# Designing a minibinder against a HEAT repeat protein

The target is a HEAT repeat domain-containing protein from Pseudonocardiaceae.

Target sequence: MTADPAWARLVRAEHDYLVARQEILDADPVATLRAVFASGRDQRTALRLLDGLAAGRPDLVVALLPEVFEAALSLEKDGMLARQLLARLTGPERDQALEPLVAGQIGDPDPERWAELRALATLLEELGRLDLLERLKDAVRDSPSEDLRDIAEDFPEMTDD

Starting binder: SAAVAFLRGLIEYIRSYEEEKFVRLLEIVLDSVKRDLEETGAEELDEEDAELTYGNAEIVAKWFSRRQKRKYGIDVPDSVKAKMNYLKENN

All structures here are computed rather than measured, so read every effect on binding as a prediction.

## Candidate 1

The binder takes serine in place of Arg35 and histidine in place of Asp36. Arg35 forms a salt bridge with the target's Glu76, and Asp36 with its Arg44 and Lys77.

Predicted affinity stays about the same. Neither new residue keeps a steady contact, so these bridges seem dispensable. The starting design remains the template, the best so far.

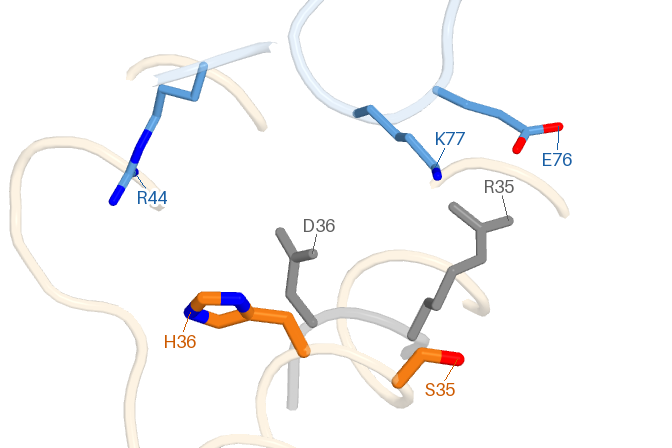
Histidine replaces Asp36 and serine replaces Arg35 near target Arg44, Glu76 and Lys77, with old side chains gray, new ones orange and target residues blue. Dashes in these pictures mark polar contacts in a single prediction; some don't hold up in repeat predictions, and the text doesn't count them.

## Candidate 2

Threonine goes in place of Asp49, which pairs with the target's Arg44, Arg48 and Lys77. Phenylalanine goes in place of Trp63, which lies against the target's Leu75, Arg118, Thr122 and Phe155.

Modelled binding is essentially unaffected, and the template stays. Thr49 hydrogen-bonds to target Arg44, and Phe63 meets target Arg118 and Ala119, perhaps making up for the lost contacts.

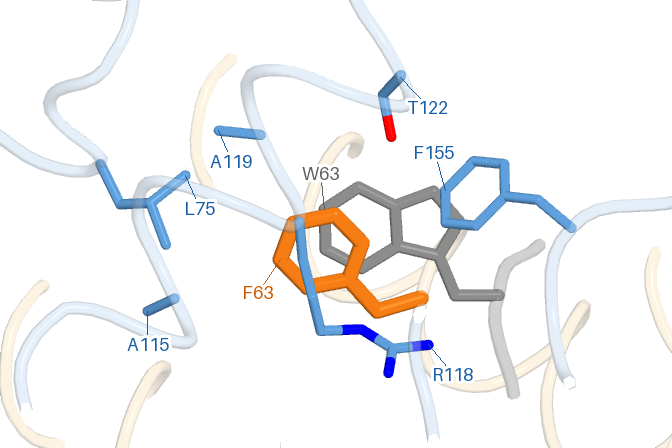
Phenylalanine replaces Trp63 near target Leu75, Arg118, Ala119 and Thr122.

## Candidate 3

Alanine comes in place of Arg24, which contacts the target's Trp114 and Asp147, and valine in place of Asp36, partner of its Arg44 and Lys77.

Relative to the template, the predicted interaction is neither stronger nor weaker, so neither is kept. Ala24 loses contact and Val36 only grazes target Lys77, again suggesting that some salt bridges contribute little.

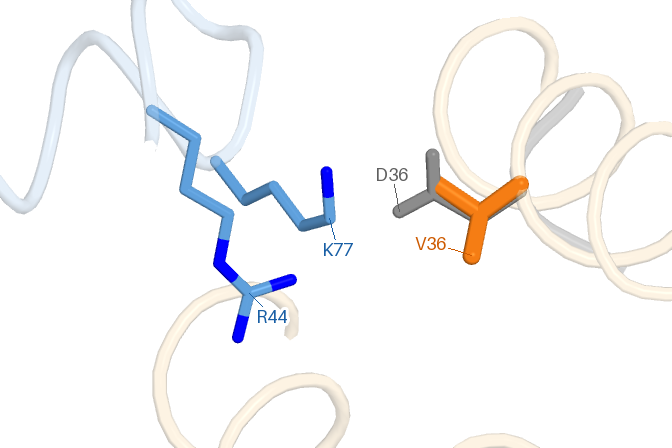
Valine replaces Asp36 near target Arg44 and Lys77.

## Candidate 4

The binder receives lysine in place of Asp49, which faces the target's Arg44, Arg48 and Lys77, and aspartate in place of Ile59, which rests on its Thr122.

Given these, it is expected to bind worse, and both are dropped. Lys49 sits near target Arg44 and Asp59 near target Glu126, so either could introduce like-charge repulsion.

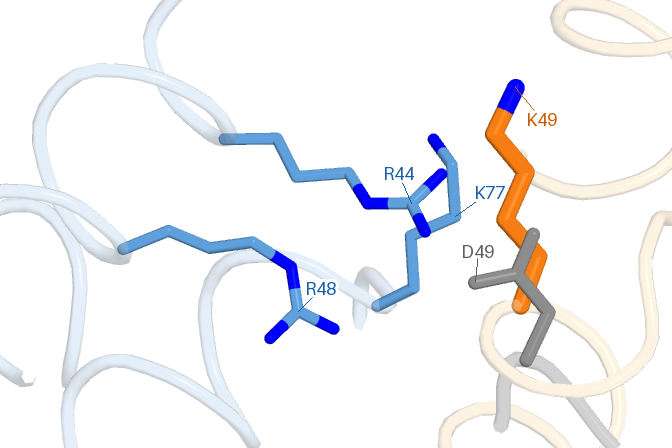
Lysine replaces Asp49 near target Arg44, Arg48 and Lys77.

## Candidate 5

Serine goes in place of Asp46, a loop residue without steady target contact, and glycine in place of Asn56. This helical asparagine hydrogen-bonds to the target's Arg83 and the backbone of its Leu75 and Glu76.

This variant is a stronger predicted binder and becomes the template. Ser46 stays clear of the target, Gly56 brushes its Leu75 and Met80, and binder Ile59 now reaches Leu75. Removing a side chain may let the helix settle better, though the two substitutions share the credit.

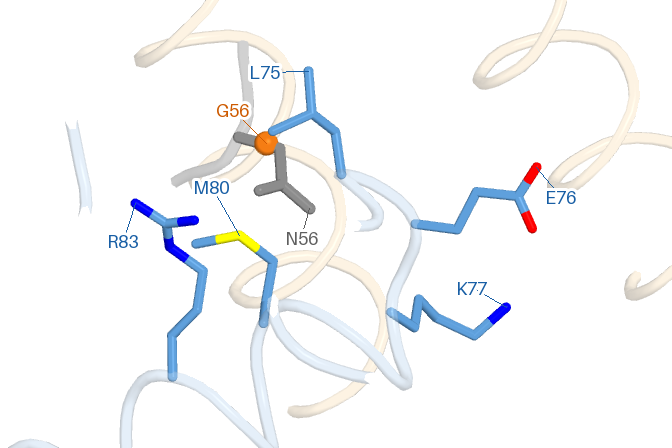
Glycine replaces Asn56 near target Leu75, Glu76, Met80 and Arg83.

## Candidate 6

Tryptophan comes in place of Leu25, which nestles against the target's Trp114 and Ala115, and glutamine in place of Thr53, which skims its Lys77.

Predicted affinity goes down sharply, and the template stays. Trp25 lies on target Leu75 and Glu76, Gln53 presses on Lys77, and the binder shifts position. The added bulk probably does not fit.

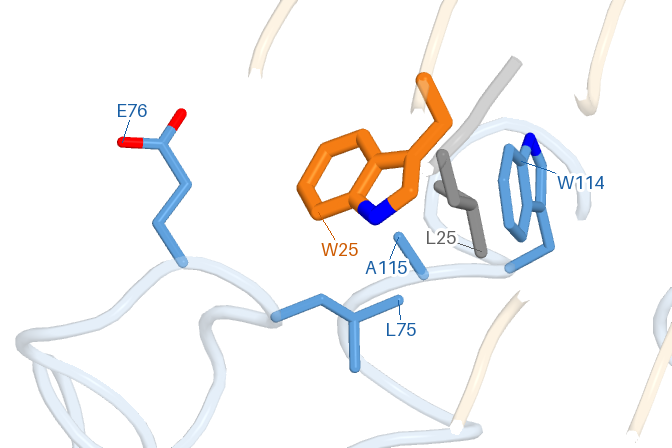
Tryptophan replaces Leu25 near target Leu75, Glu76, Trp114 and Ala115.

## Candidate 7

Asparagine returns in place of Gly56, which lightly touches the target's Leu75 and Met80. Leucine goes in place of Trp63, which contacts the target's Leu75, Arg118, Ala119 and Thr122.

Modelled binding suffers, so both are discarded. Leu63 touches only target Phe155. Asn56 regains its hydrogen bonds, but binder Ile59 leaves target Leu75 and Met80, hinting that this packing is worth more.

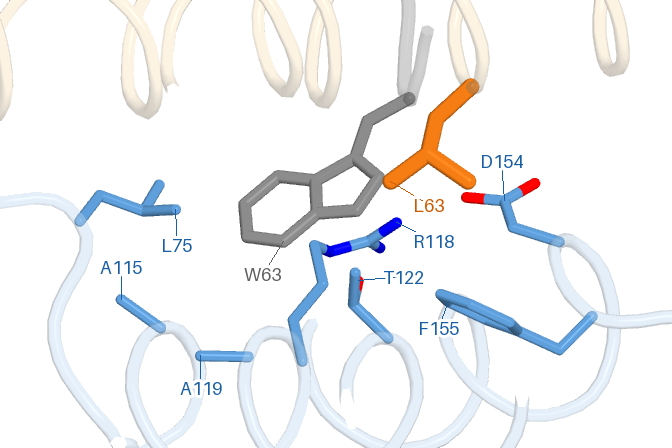
Leucine replaces Trp63 near target Leu75, Arg118, Thr122 and Phe155.

## Candidate 8

The binder takes aspartate in place of Phe22, which lies against the target's Trp114 and Arg118, and glycine in place of Thr53, which skims its Lys77.

The predicted interaction is weaker than the template's, and neither is kept. Asp22 has no steady partner, while Gly53 still grazes target Lys77. Both residues are poor helix formers, which may add to any cost of lost packing.

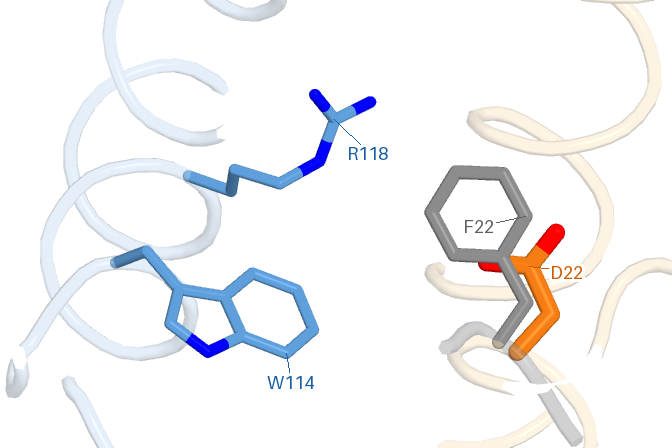
Aspartate replaces Phe22 near target Trp114 and Arg118.

## Candidate 9

Alanine goes in place of Leu25, which contacts the target's Trp114 and Ala115. Glutamate goes in place of Arg66, which pairs with the target's Glu125 and rests on its Phe155.

With these, the binder is predicted to bind worse, so the template stands. Ala25 keeps only target Trp114, and Glu66 lands beside target Asp154. Thinner packing and charge repulsion are both plausible causes.

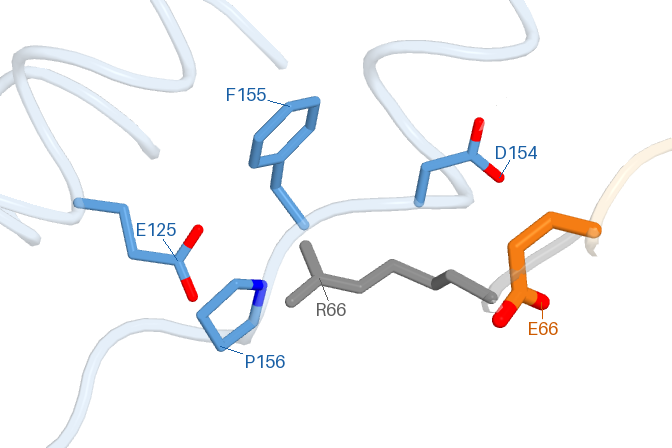
Glutamate replaces Arg66 near target Glu125, Asp154 and Phe155.

## Candidate 10

Glutamine comes in place of Asp49, which contacts the target's Arg44 and Lys77, and phenylalanine in place of Leu52, which sits against its Lys77, Met80 and Leu81.

This variant is a weaker predicted binder and is set aside. Gln49 hardly reaches target Arg44, and Phe52 trades target Lys77 for Gln84. Both loosen the hold on this basic patch, which may explain the loss.

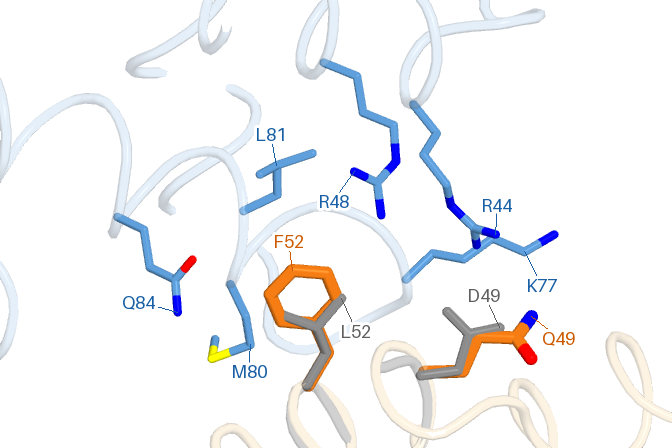
Phenylalanine replaces Leu52 and glutamine replaces Asp49 near target Arg44, Lys77, Met80 and Leu81.

## Candidate 11

The binder receives valine in place of Lys21, which touches the target's Trp114 and pairs with its Asp147 and Asp150. It also receives tyrosine in place of Asp49, partner of target Arg44.

Predicted affinity drops steeply, and the template stays. Val21 keeps target Trp114 and Tyr49 leans on Arg44 and Lys77, but neither can form a salt bridge. Losing charge pairing at two separate patches may be the cost.

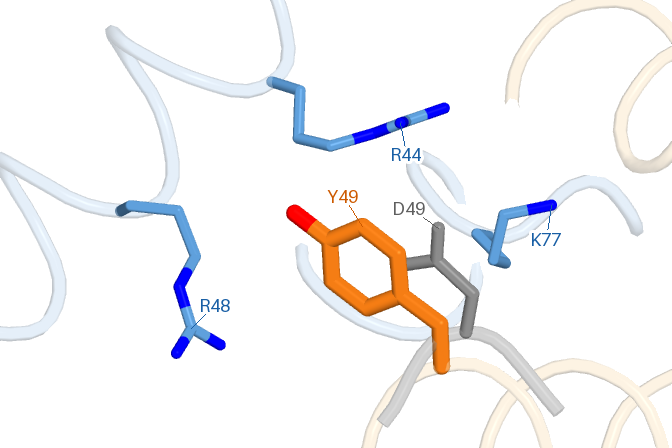
Tyrosine replaces Asp49 near target Arg44, Arg48 and Lys77.

## Candidate 12

Proline goes in place of Gly55, which brushes the target's Met80, and glycine in place of Arg66, which contacts its Glu125 and Phe155.

Modelled binding suffers badly, and both are dropped. Pro55 meets target Met80, Gly66 has no steady contact, and the binder sits differently. Proline and glycine both tend to destabilize helices, a possible cause alongside the missing salt bridge.

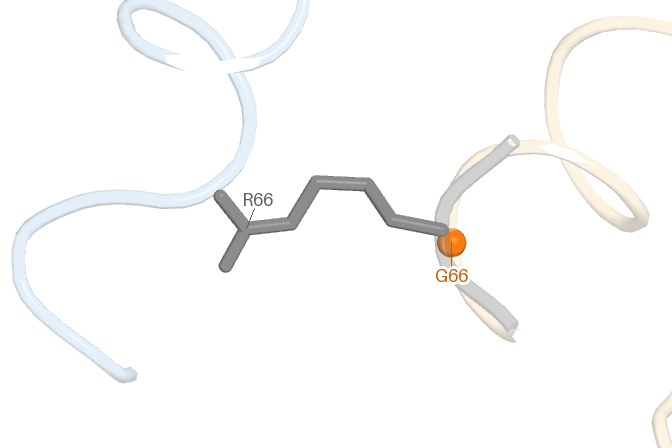
Glycine replaces Arg66, with the old binder overlaid on the new pose and no target residue near enough to draw.

## Candidate 13

Isoleucine comes in place of Lys21, which contacts the target's Trp114, Asp147 and Asp150, and asparagine in place of Ile28, which grazes its Glu76.

Relative to the template, the predicted interaction is weaker, so neither is kept. Asn28 still only grazes target Glu76, and Ile21 retains just Trp114. As with valine, the lysine's lost salt bridges are a likely contributor.

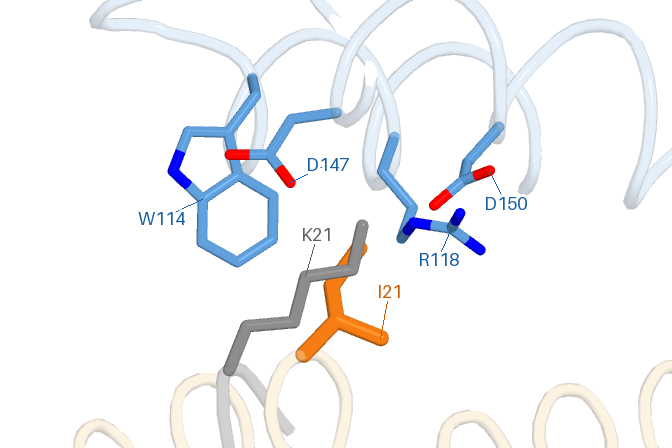
Isoleucine replaces Lys21 near target Trp114, Asp147 and Asp150.

## Candidate 14

The binder takes isoleucine in place of Phe22, which touches the target's Trp114 and Arg118. It also takes leucine in place of Arg67, which pairs with target Asp150 and Asp154 but lies near Arg118.

It is expected to bind about the same, and the template stays. Ile22 loses contact, so the ring seems optional. Leu67 rests on target Asp150, and relief from repulsion by Arg118 may offset the lost bridges.

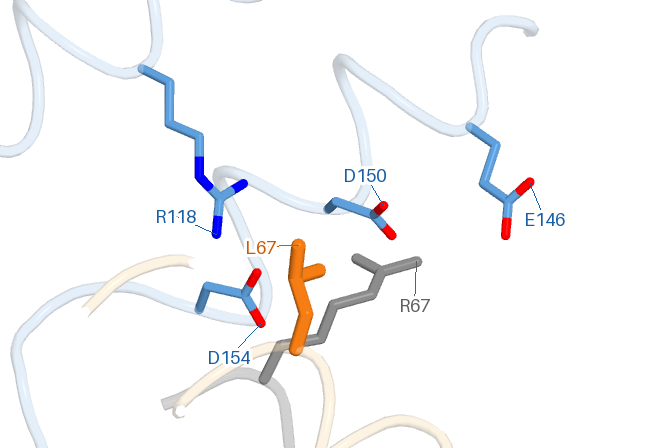
Leucine replaces Arg67 near target Arg118, Asp150 and Asp154.

## Candidate 15

Glutamate goes in place of Asp36, which pairs with the target's Lys77, and glutamine in place of Trp63, which contacts its Leu75, Arg118, Ala119 and Thr122.

This variant is a stronger predicted binder and becomes the template. The longer Glu36 bridges both target Arg44 and Lys77, and Gln63 lies against Thr122 and Phe155. A slim polar side chain may suit this charge-rimmed site, though the contacts alone do not show why.

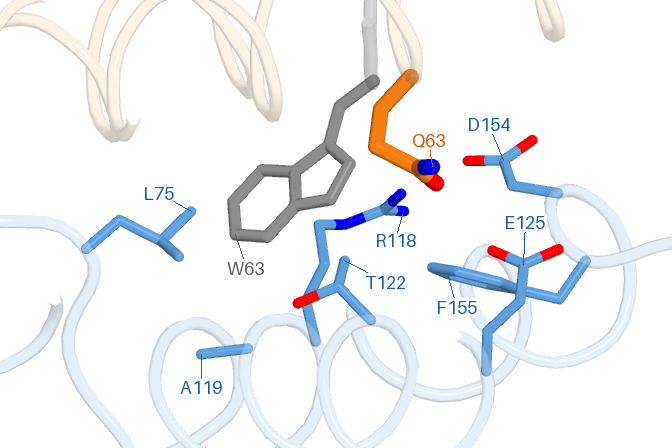
Glutamine replaces Trp63 near target Leu75, Arg118, Thr122 and Phe155.

## Candidate 16

Aspartate returns in place of Glu36, which pairs with the target's Arg44 and Lys77, and serine goes in place of Thr40, which has no steady target contact.

Predicted affinity stays about the same, and the template stands. Asp36 keeps both bridges and Ser40 makes no steady contact. This suggests that the previous gain owes more to Gln63 than to Glu36.

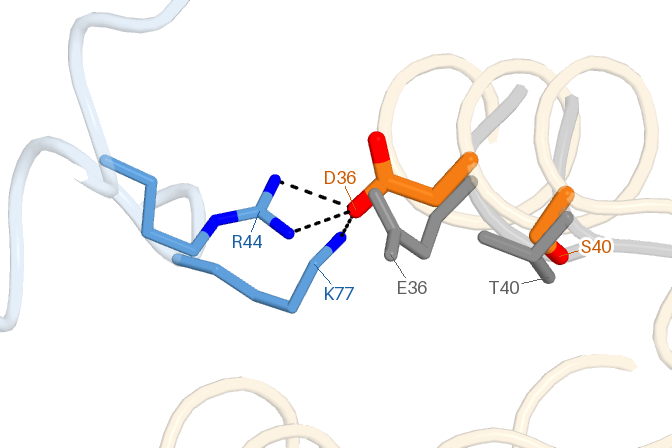
Aspartate replaces Glu36 and serine replaces Thr40 near target Arg44 and Lys77.

## The final design

Candidate 15 is the best overall, carrying Glu36, Ser46, Gly56 and Gln63. It is predicted to bind far better than the starting design, with a confidently modelled interface.

Final binder: SAAVAFLRGLIEYIRSYEEEKFVRLLEIVLDSVKRELEETGAEELSEEDAELTYGGAEIVAKQFSRRQKRKYGIDVPDSVKAKMNYLKENN

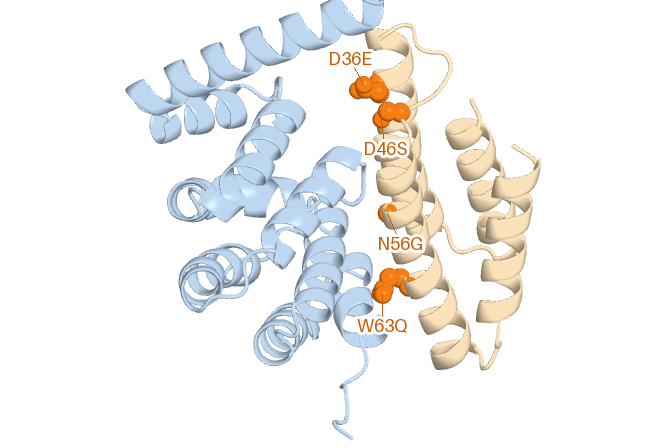
The final complex shows the target in pale blue, the binder in pale orange and the substituted side chains as orange spheres.

## What the target wants

Because substitutions came in pairs, single-position lessons are inferences. The predictions favor medium-sized hydrophobic residues on the binder: Leu25 against target Trp114 and Ala115, Leu52 against Met80 and Leu81, and Ile59 against Leu75, Met80 and Thr122. They also favor glycine at binder position 56 and glutamine at 63.

Among the binder's charges, they favor Lys21 facing target Asp147 and Asp150, Arg66 facing Glu125, and Asp49 facing Arg44 and Arg48, although threonine may serve at 49. Binder positions 24, 35, 36 and 67 appear more tolerant.

They disfavor a positive charge at binder position 49, negative charges at 22, 59 or 66, bulky rings at 25, 49 or 52, and proline within the contact helix.